# Side-chain swaps in a minibinder against a CinA family protein

An arginine projecting from a helix, with a lysine one turn away, marks the basic side of the site studied here. The target was a CinA family protein from Lachnospiraceae, and the binder a 63-residue miniprotein. All structures, and all gains, losses and neutral effects, were computed rather than measured.

Target: MQQADVLASLLIKGHITVTTAESATAGMIASLLADTPGMSECMGEAYVTYSEDAKKKLLGVKQETLDKYTVYSHEVAAEMAEGARKASGADLALSVTGVAGPGGGTSECPVGTCYVGASYKGNVITRKYVFSGDRRSVRRKAARMAITLGIAIILDEKEKI

Starting binder: MIILVDLSYEEAKEVAKELKEKKLKPIGDGDLEPEEYQYFNIFDATPEILEILKKYKGVKIIK

Here is the predicted structure of the unmutated complex.
């Protein structure tokens, strides 16, 4: 994946450490980044938080946030990214929470709805998508968009200097 | 030159249509769904791709 190689290059050259907080992608972001030689210098750990309890236990996602916004929300994606960054000590954290399908959707949150997040140097950004395709395609698309967001948050911070 | 692209779904549909009509593939060699054009990055955009994308407010050129 082109975006994964680009992010990995930015991380390696910049000596930027990364972690991930993955639900529906189930480790796919970390796996895609690991395809680039040298990533062992940048990625010490990654979190697969497939349940709400795991999000609370491992990443410190607040029950109040889950109750108020549901697990599929900008707010949970942001807390997942911030929680992973704090727990790991990494510079960058990428998060995904969403409904990969074929089931689990509602009229308000249809199958393919994913929230991606990135946390870097005290800034947190999130994006919402409604992806088409089967379960595997939704998971792959969500992982790509999380990586894309990681590239953008790093480059936006560089522009400030 | 790096181009950051952040589009609404409707804008991404327009971009996807124009790129397909012109047979341009700024991200890899596959056909992408419109939602994948909502947020992406381009390194080494051709002048033709840049001309298409610069029409939109959500396109930021870095460096």
């Amino acid at each position: 994946m082109q975006q994964a190689d680009v992010l990995a290059s930015l991380l390696i050259k910049g000596h930027i450490t990364v972690t991930t907080a993955e639900s529906a992608t189930a480790g796919m972001i970390a796996s895609l980044l690991a395809d680039t030689p040298g990533m062992s210098e940048c990625m010490g750990e990654a979190y697969v938080t497939y349940s709400e309890d795991a999000k609370k236990k491992l990443l410190g996602v607040k029950q109040e946030t889950l109750d108020k916004y549901t697990v599929y929300s900008h707010e949970v994606a942001a807390e997942m990214a911030e929680g992973a960054r704090k727990a790991s000590g990494a510079d960058l954290a990428l998060s995904v929470t969403g409904v990969a399908g074929p089931g689990g959707g509602t009229s308000e949150c249809p199958v393919g709805t994913c929230y991606v997040g990135a946390s870097y140097k005290g800034n947190v950004i999130t994006r919402k998508y409604v992806f088409s395709g089967d379960r595997r395609s939704v998971r792959r698309k969500a992982a790509r968009m999380a990586i894309t967001l990681g590239i953008a948050i790093i480059l936006d911070e560089k522009e400030k200097i | 030159m790096i181009i950051l692209v952040d589009l609404s779904y409707e804008e991404a549909k327009e971009v996807a249509k124009e790129l397909k009509e012109k047979k341009l593939k700024p991200i890899g060699d596959g056909d992408l769904e419109p939602e994948e054009y909502q947020y992406f990055n381009i390194f080494d955009a051709t002048p033709e791709i840049l001309e298409i994308l610069k029409k939109y407010k959500g396109v930021k050129i870095i460096k």

In the starting model, an acidic binder loop faced target Ser132, Lys141 and Arg144, while three binder strands covered a largely nonpolar helical surface from Thr148 to Leu155. Each trial swapped residues in the parent, the best binder up to that point.

## Trial 1

With Asp6 swapped to Tyr and Glu33 to Arg, the modelled interface was likely worse than the parent's. Asp6, on the first strand, had formed a salt bridge with target Arg127, and loop residue Glu33 had grazed target Lys141. No reliable pose emerged, perhaps because both swaps removed negative charge near basic residues.

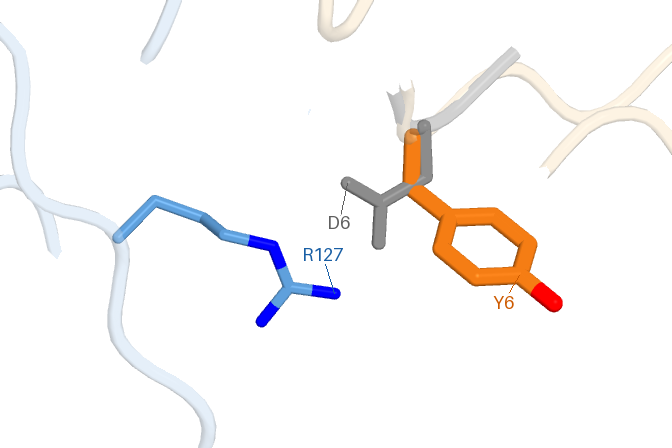
Asp6 to Tyr near target Arg127, overlaid on the parent's pose, with the old side chain gray, the new orange and the target blue. In every panel, a dashed line is a polar contact in that particular model; a bond that most other predictions lack is treated as absent in the text.

## Trial 2

Once Glu36 was swapped to Gln, Tyr39 to Met, Phe40 to Asn and Ile62 to Lys, binding was expected to decrease. The variant's placement was uncertain. Neutral glutamine could not reproduce the salt bridge from Glu36 to target Arg144, and lysine may have suited target Leu155 less than Ile62 had.

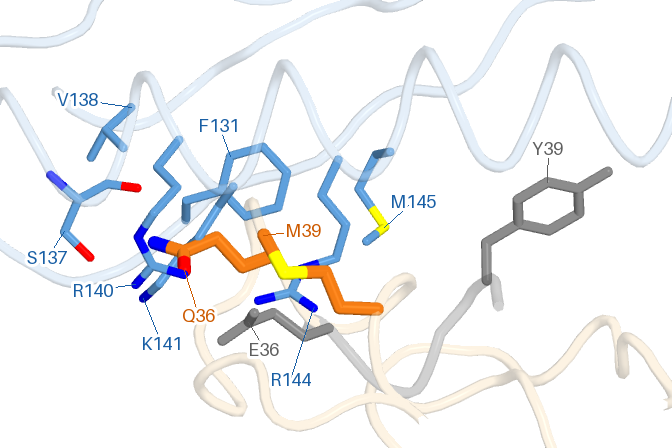
Tyr39 to Met and Glu36 to Gln on the parent's pose, with target Lys141, Arg144 and Met145.

## Trial 3

With the parent as baseline, swapping Ile2 to Phe and Tyr39 to Leu greatly raised predicted affinity. On the first strand, Phe2 kept target Leu155 and also reached Ile151. On the second, Tyr39 had spanned target Arg127, Tyr129, Thr148, Leu149 and Ala152, whereas leucine settled against Met145, Thr148 and Leu149. Binder Asp29 also gained a hydrogen bond to the target's Gln2 backbone, and Glu33 a salt bridge to target Lys141.

A broader ring and a more compact side chain may together have seated the strands better on the helix. Both swaps were carried forward.

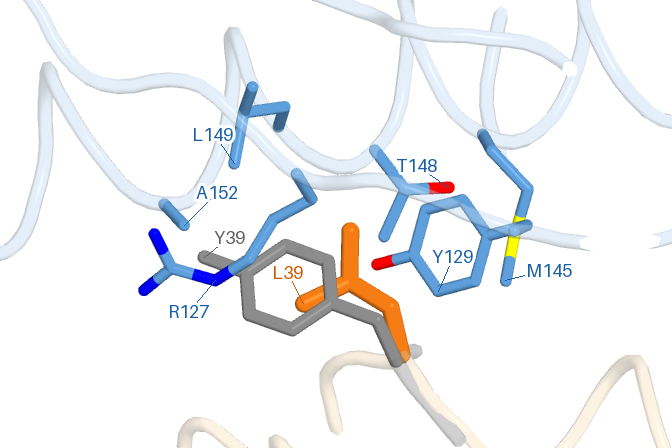
Tyr39 to Leu, with target Tyr129, Met145, Thr148 and Leu149.

## Trial 4

Phe2 to Ile, Ile27 to Gln, Leu39 to Met and Phe43 to Tyr were evaluated together, and the prediction was strongly unfavorable. No dependable complex was modelled. Replacing Phe2 and Leu39 plausibly undid their fit against the target helix, although the two loop swaps may have contributed.

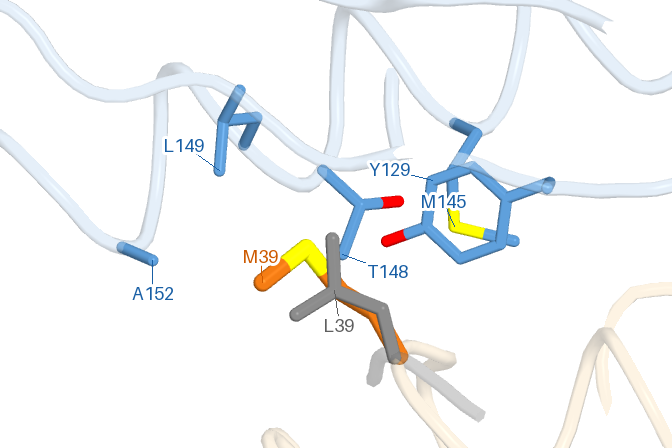
Leu39 to Met, with target Met145, Thr148 and Leu149.

## Trial 5

For Asp29 to Gly, Glu33 to Asp, Glu35 to Leu and Glu36 to Asp, the computed result was probably a large loss in affinity. These loop acids had paired with target Arg140, Lys141 and Arg144. Removing two charges and shortening the other two side chains likely disrupted that network, and the binder found no settled position.

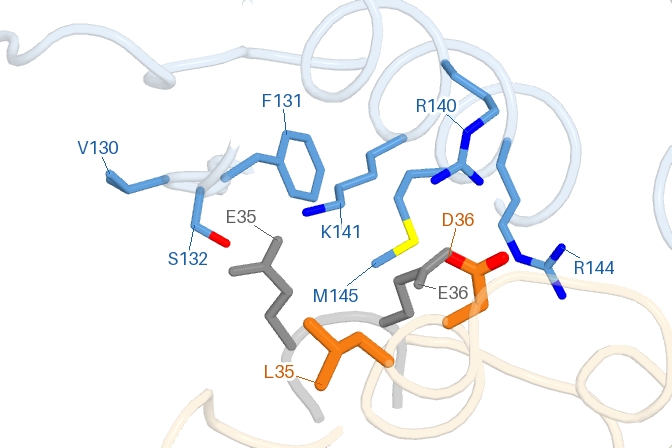
Glu36 to Asp and Glu35 to Leu on the parent's pose, with target Ser132, Lys141 and Arg144.

## Trial 6

With Leu4 swapped to Tyr, Leu32 to Ser, Glu36 to Asn and Leu39 to Tyr, the modelled interface was likely much worse than the parent's. The pose was unresolved. The tyrosines may have crowded the helix around target Thr148 and Ala152, while asparagine lacked the charge that had engaged target Arg140 and Arg144.

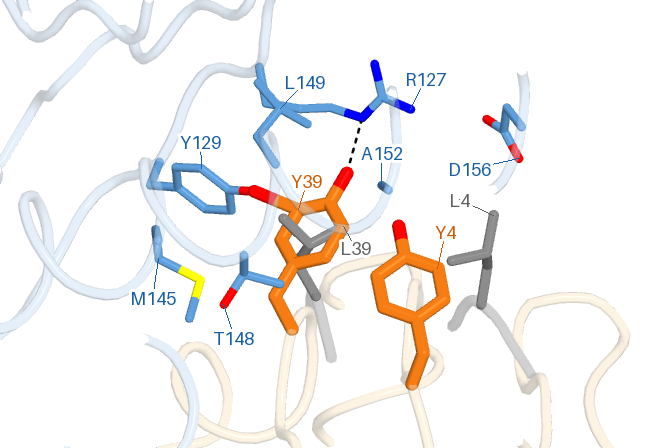
Leu39 to Tyr and Leu4 to Tyr, with target Met145, Thr148 and Ala152.

## Trial 7

Once Glu33 and Glu36 were each swapped to Asp, Leu39 to Phe and Tyr56 to Lys, binding was expected to decrease sharply. The variant could not be placed reliably. Aspartate, one methylene shorter than glutamate, may have fallen short of target Lys141 and Arg144. Tyr56 had made no lasting target contact.

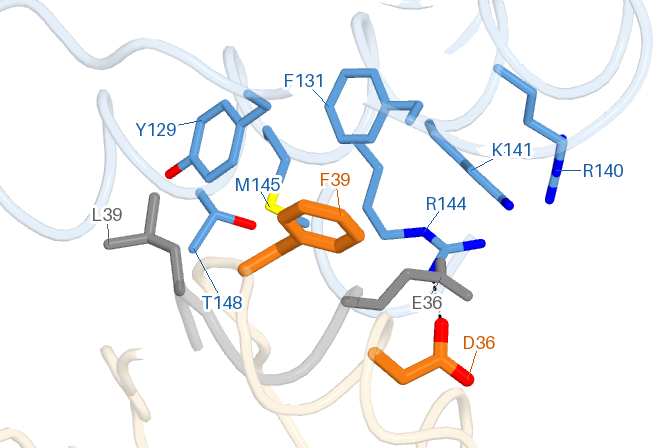
Leu39 to Phe and Glu36 to Asp, with target Lys141, Arg144 and Met145.

## Trial 8

Relative to the parent, Glu36 to Leu with Leu39 to Phe greatly lowered predicted affinity. Leu36 still touched target Lys141 but forfeited the salt bridges to Arg140 and Arg144. Phe39 kept leucine's partners and added target Arg127 and Ala152, while hydrogen bonds to target Gln2 and Gln3 disappeared elsewhere. Wider contact apparently could not offset the lost polar interactions.

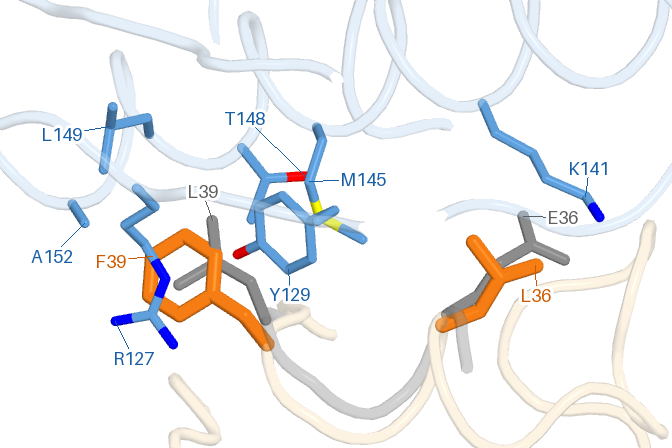
Leu39 to Phe and Glu36 to Leu, with target Arg127, Lys141 and Met145.

## Trial 9

Leu4 to Glu, Leu39 to Trp, Phe40 to Arg and Phe43 to Leu were assessed together, and the prediction was strongly unfavorable. No trustworthy pose resulted. A charge beside target Ala152, or a bulky indole where leucine had met target Met145, could have spoiled the nonpolar fit.

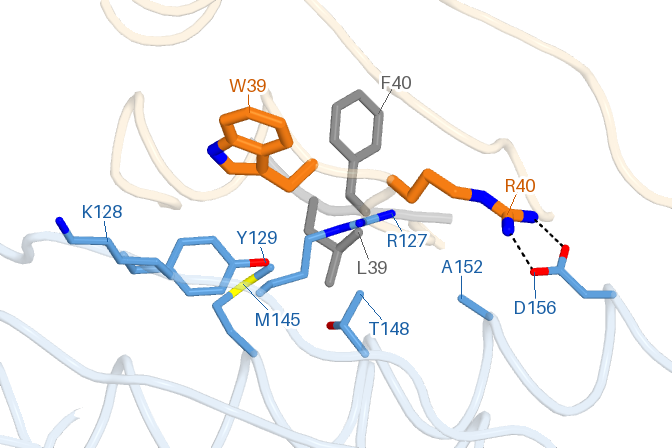
Leu39 to Trp and Phe40 to Arg, with target Tyr129, Met145 and Thr148.

## Trial 10

For Glu35 to Thr, Gln38 to Val, Ile61 to Leu and Ile62 to Glu, the estimate was a probable large loss in affinity. Glu35 had rested against target Phe131, hydrogen-bonded to Ser132 and paired with Lys141. Short, neutral threonine was unlikely to do all three, and Glu62 replaced a nonpolar partner of target Leu155. The new arrangement remained undetermined.

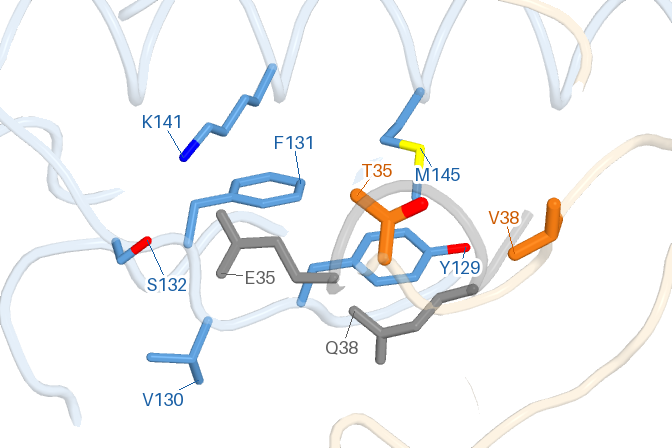
Glu35 to Thr and Gln38 to Val on the parent's pose, with target Tyr129, Ser132 and Lys141.

## Trial 11

With Leu4 swapped to Met, Ile27 to Tyr, Phe43 to Ser and Lys60 to Arg, the modelled interface was likely better than the parent's. Met4 retained target Ala152. Where Ile27 had only brushed the target, Tyr27 lay against its Gln2 and Gln3, hydrogen-bonding to the latter. On the third strand, arginine's broad charged group bridged target Asp156 and Glu159, whereas lysine had reached only Asp156.

These gains apparently outweighed losing Phe43's contact with target Val6 and the hydrogen bonds to target Gln2; binder Phe2 now covered Val6. All four swaps were carried forward.

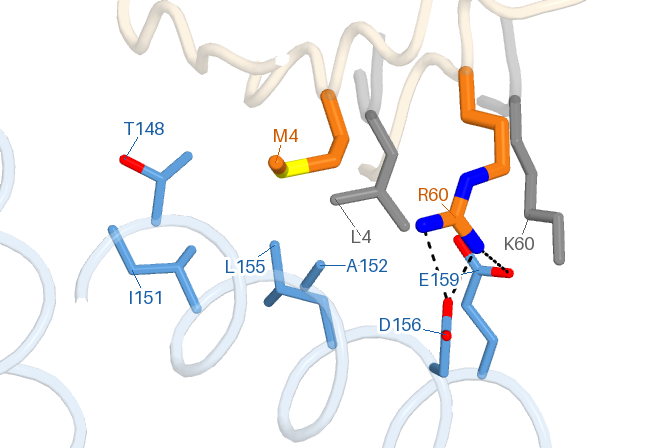
Leu4 to Met and Lys60 to Arg, with target Ala152, Asp156 and Glu159.

## Trial 12

Once Ile42 was swapped to Val and Asp44 to Asn, binding was expected to stay about level. Neither position engaged the target steadily before or after, which may explain the result despite some reshuffled contacts elsewhere. The parent was retained.

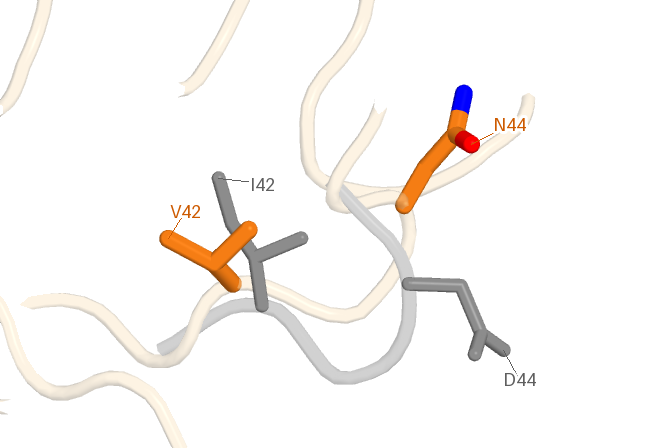
Ile42 to Val and Asp44 to Asn, with no target residue near enough to draw.

## Trial 13

With the parent as baseline, Glu35 to Thr and Phe40 to Ser greatly lowered predicted affinity. The model gave no clear placement. Losing Glu35's bonds to target Ser132 and Lys141 was a plausible cause, although Phe40, which only skimmed the target, may have supported the binder's own sheet.

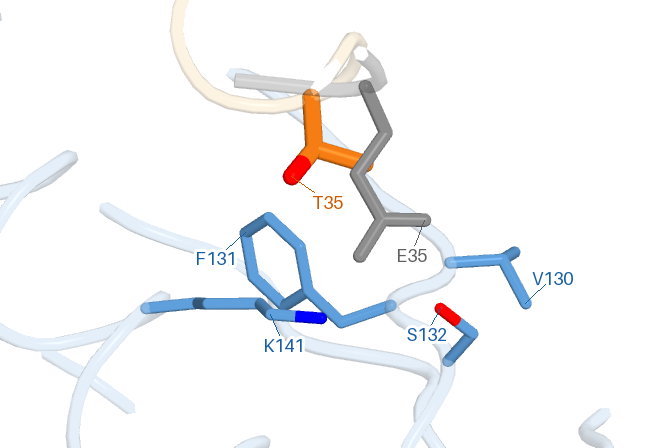
Glu35 to Thr on the parent's pose, with target Phe131, Ser132 and Lys141.

## Trial 14

Glu33 to Asp, Glu35 to Leu, Glu36 to Asp and Arg60 to Ile were evaluated together, and the prediction was strongly unfavorable. The glutamates had paired with target Lys141 and Arg144, and Arg60 with target Asp156 and Glu159. Disturbing both charged regions may explain why no convincing complex formed.

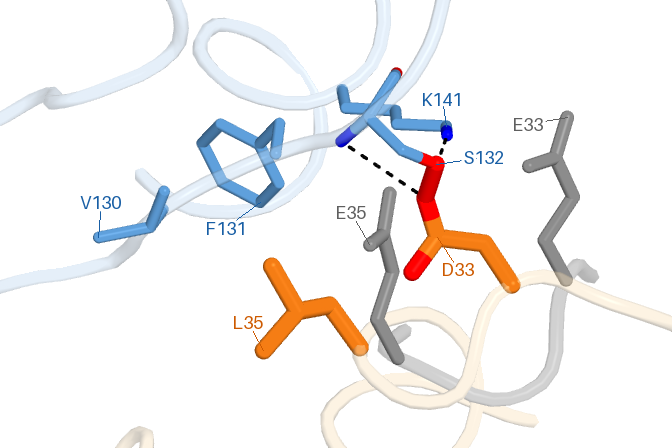
Glu35 to Leu and Glu33 to Asp, with target Phe131, Ser132 and Lys141.

## Trial 15

For Leu32 to Gly with Ile42 to Val, the computed result was probably a gain in affinity. Leu32 had leaned on target Arg144, whereas neither new residue held a target contact. Binder Tyr27 now met Arg144, Asp29 formed a backbone hydrogen bond with it, and Met4 reached target Ile151. The links from Tyr27 to target Gln3 and from Glu33 to target Lys141 were lost.

Glycine may have let the loop settle around the arginine, though its effect was never isolated. Both swaps were carried forward.

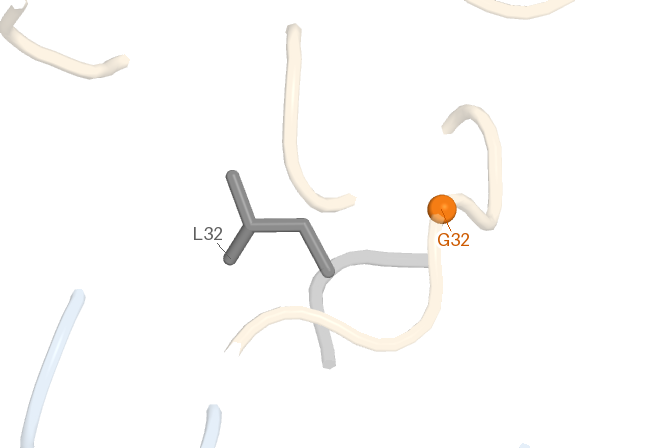
Leu32 to Gly, with the parent overlaid on the new pose and no target residue near enough to draw.

## Trial 16

With Tyr27 swapped to Ile and Leu39 to Tyr, the modelled interface was likely much worse than the parent's. Ile27 lost touch with target Arg144, and Tyr39 kept target Met145 and Thr148 but not Leu149. A new salt bridge from binder Glu36 to target Lys141 apparently could not compensate.

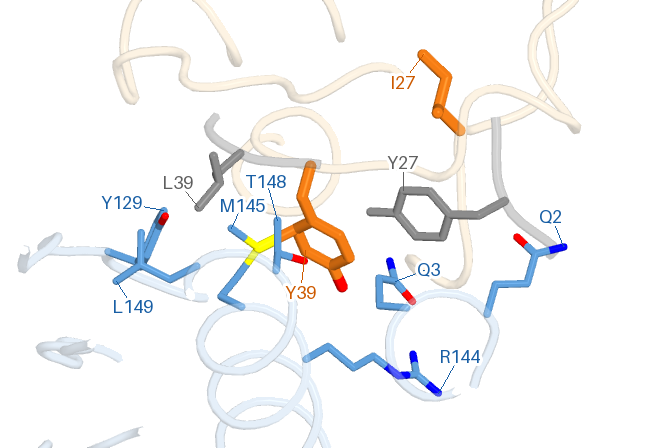
Leu39 to Tyr and Tyr27 to Ile, with target Arg144, Met145 and Leu149.

## Trial 17

Once Glu35 was swapped to Met and Arg60 to Ile, binding was expected to decrease sharply. The pose was again uncertain. Neither nonpolar replacement could sustain the salt bridges to target Lys141 and Asp156, which likely contributed.

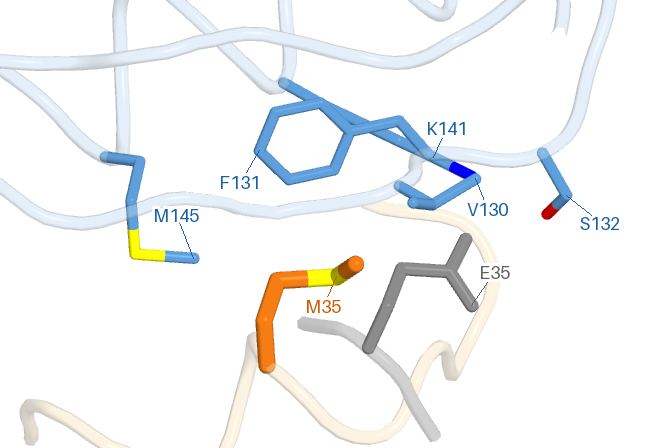
Glu35 to Met on the parent's pose, with target Phe131, Ser132 and Lys141.

## What the predictions favored

The best design combined the swaps of trials 3, 11 and 15 and was predicted to bind far better than the start, with a confidently modelled interface.

Final binder: MFIMVDLSYEEAKEVAKELKEKKLKPYGDGDGEPEEYQLFNVSDATPEILEILKKYKGVRIIK

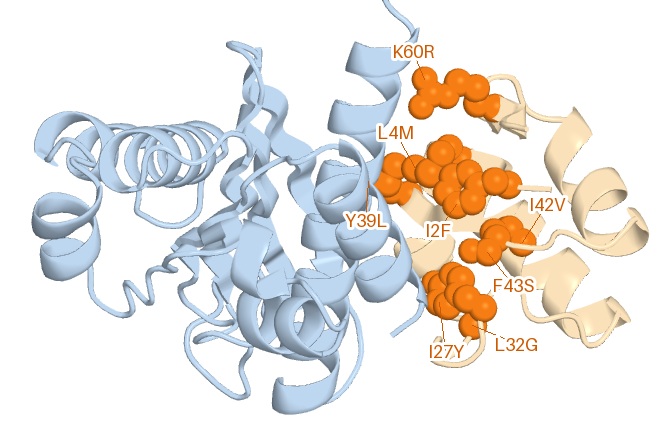
The final complex, with the target pale blue, the binder pale orange and side chains changed from the start as orange spheres.

The predictions favored an acidic loop against the target's basic patch: Glu35 at target Phe131, Ser132 and Lys141, Glu36 at Arg144, Asp29 at Arg140 and Arg144, and Asp31 at Lys141. Aromatic Tyr27 and small Gly32 accompanied this arrangement.

On the strands they favored nonpolar side chains, with compact Leu39 against target Met145, Thr148 and Leu149, and Phe2, Met4 and Ile62 around target Leu155. Binder Asp6 and Arg60 added complementary charges for target Arg127 and Asp156.

Because swaps always came in groups, single-position preferences remained inferences. Within that limit, the predictions argued against shortening or neutralizing Glu35 and Glu36, replacing Leu39 with methionine or an aromatic residue, and placing charges at binder positions 4 and 62.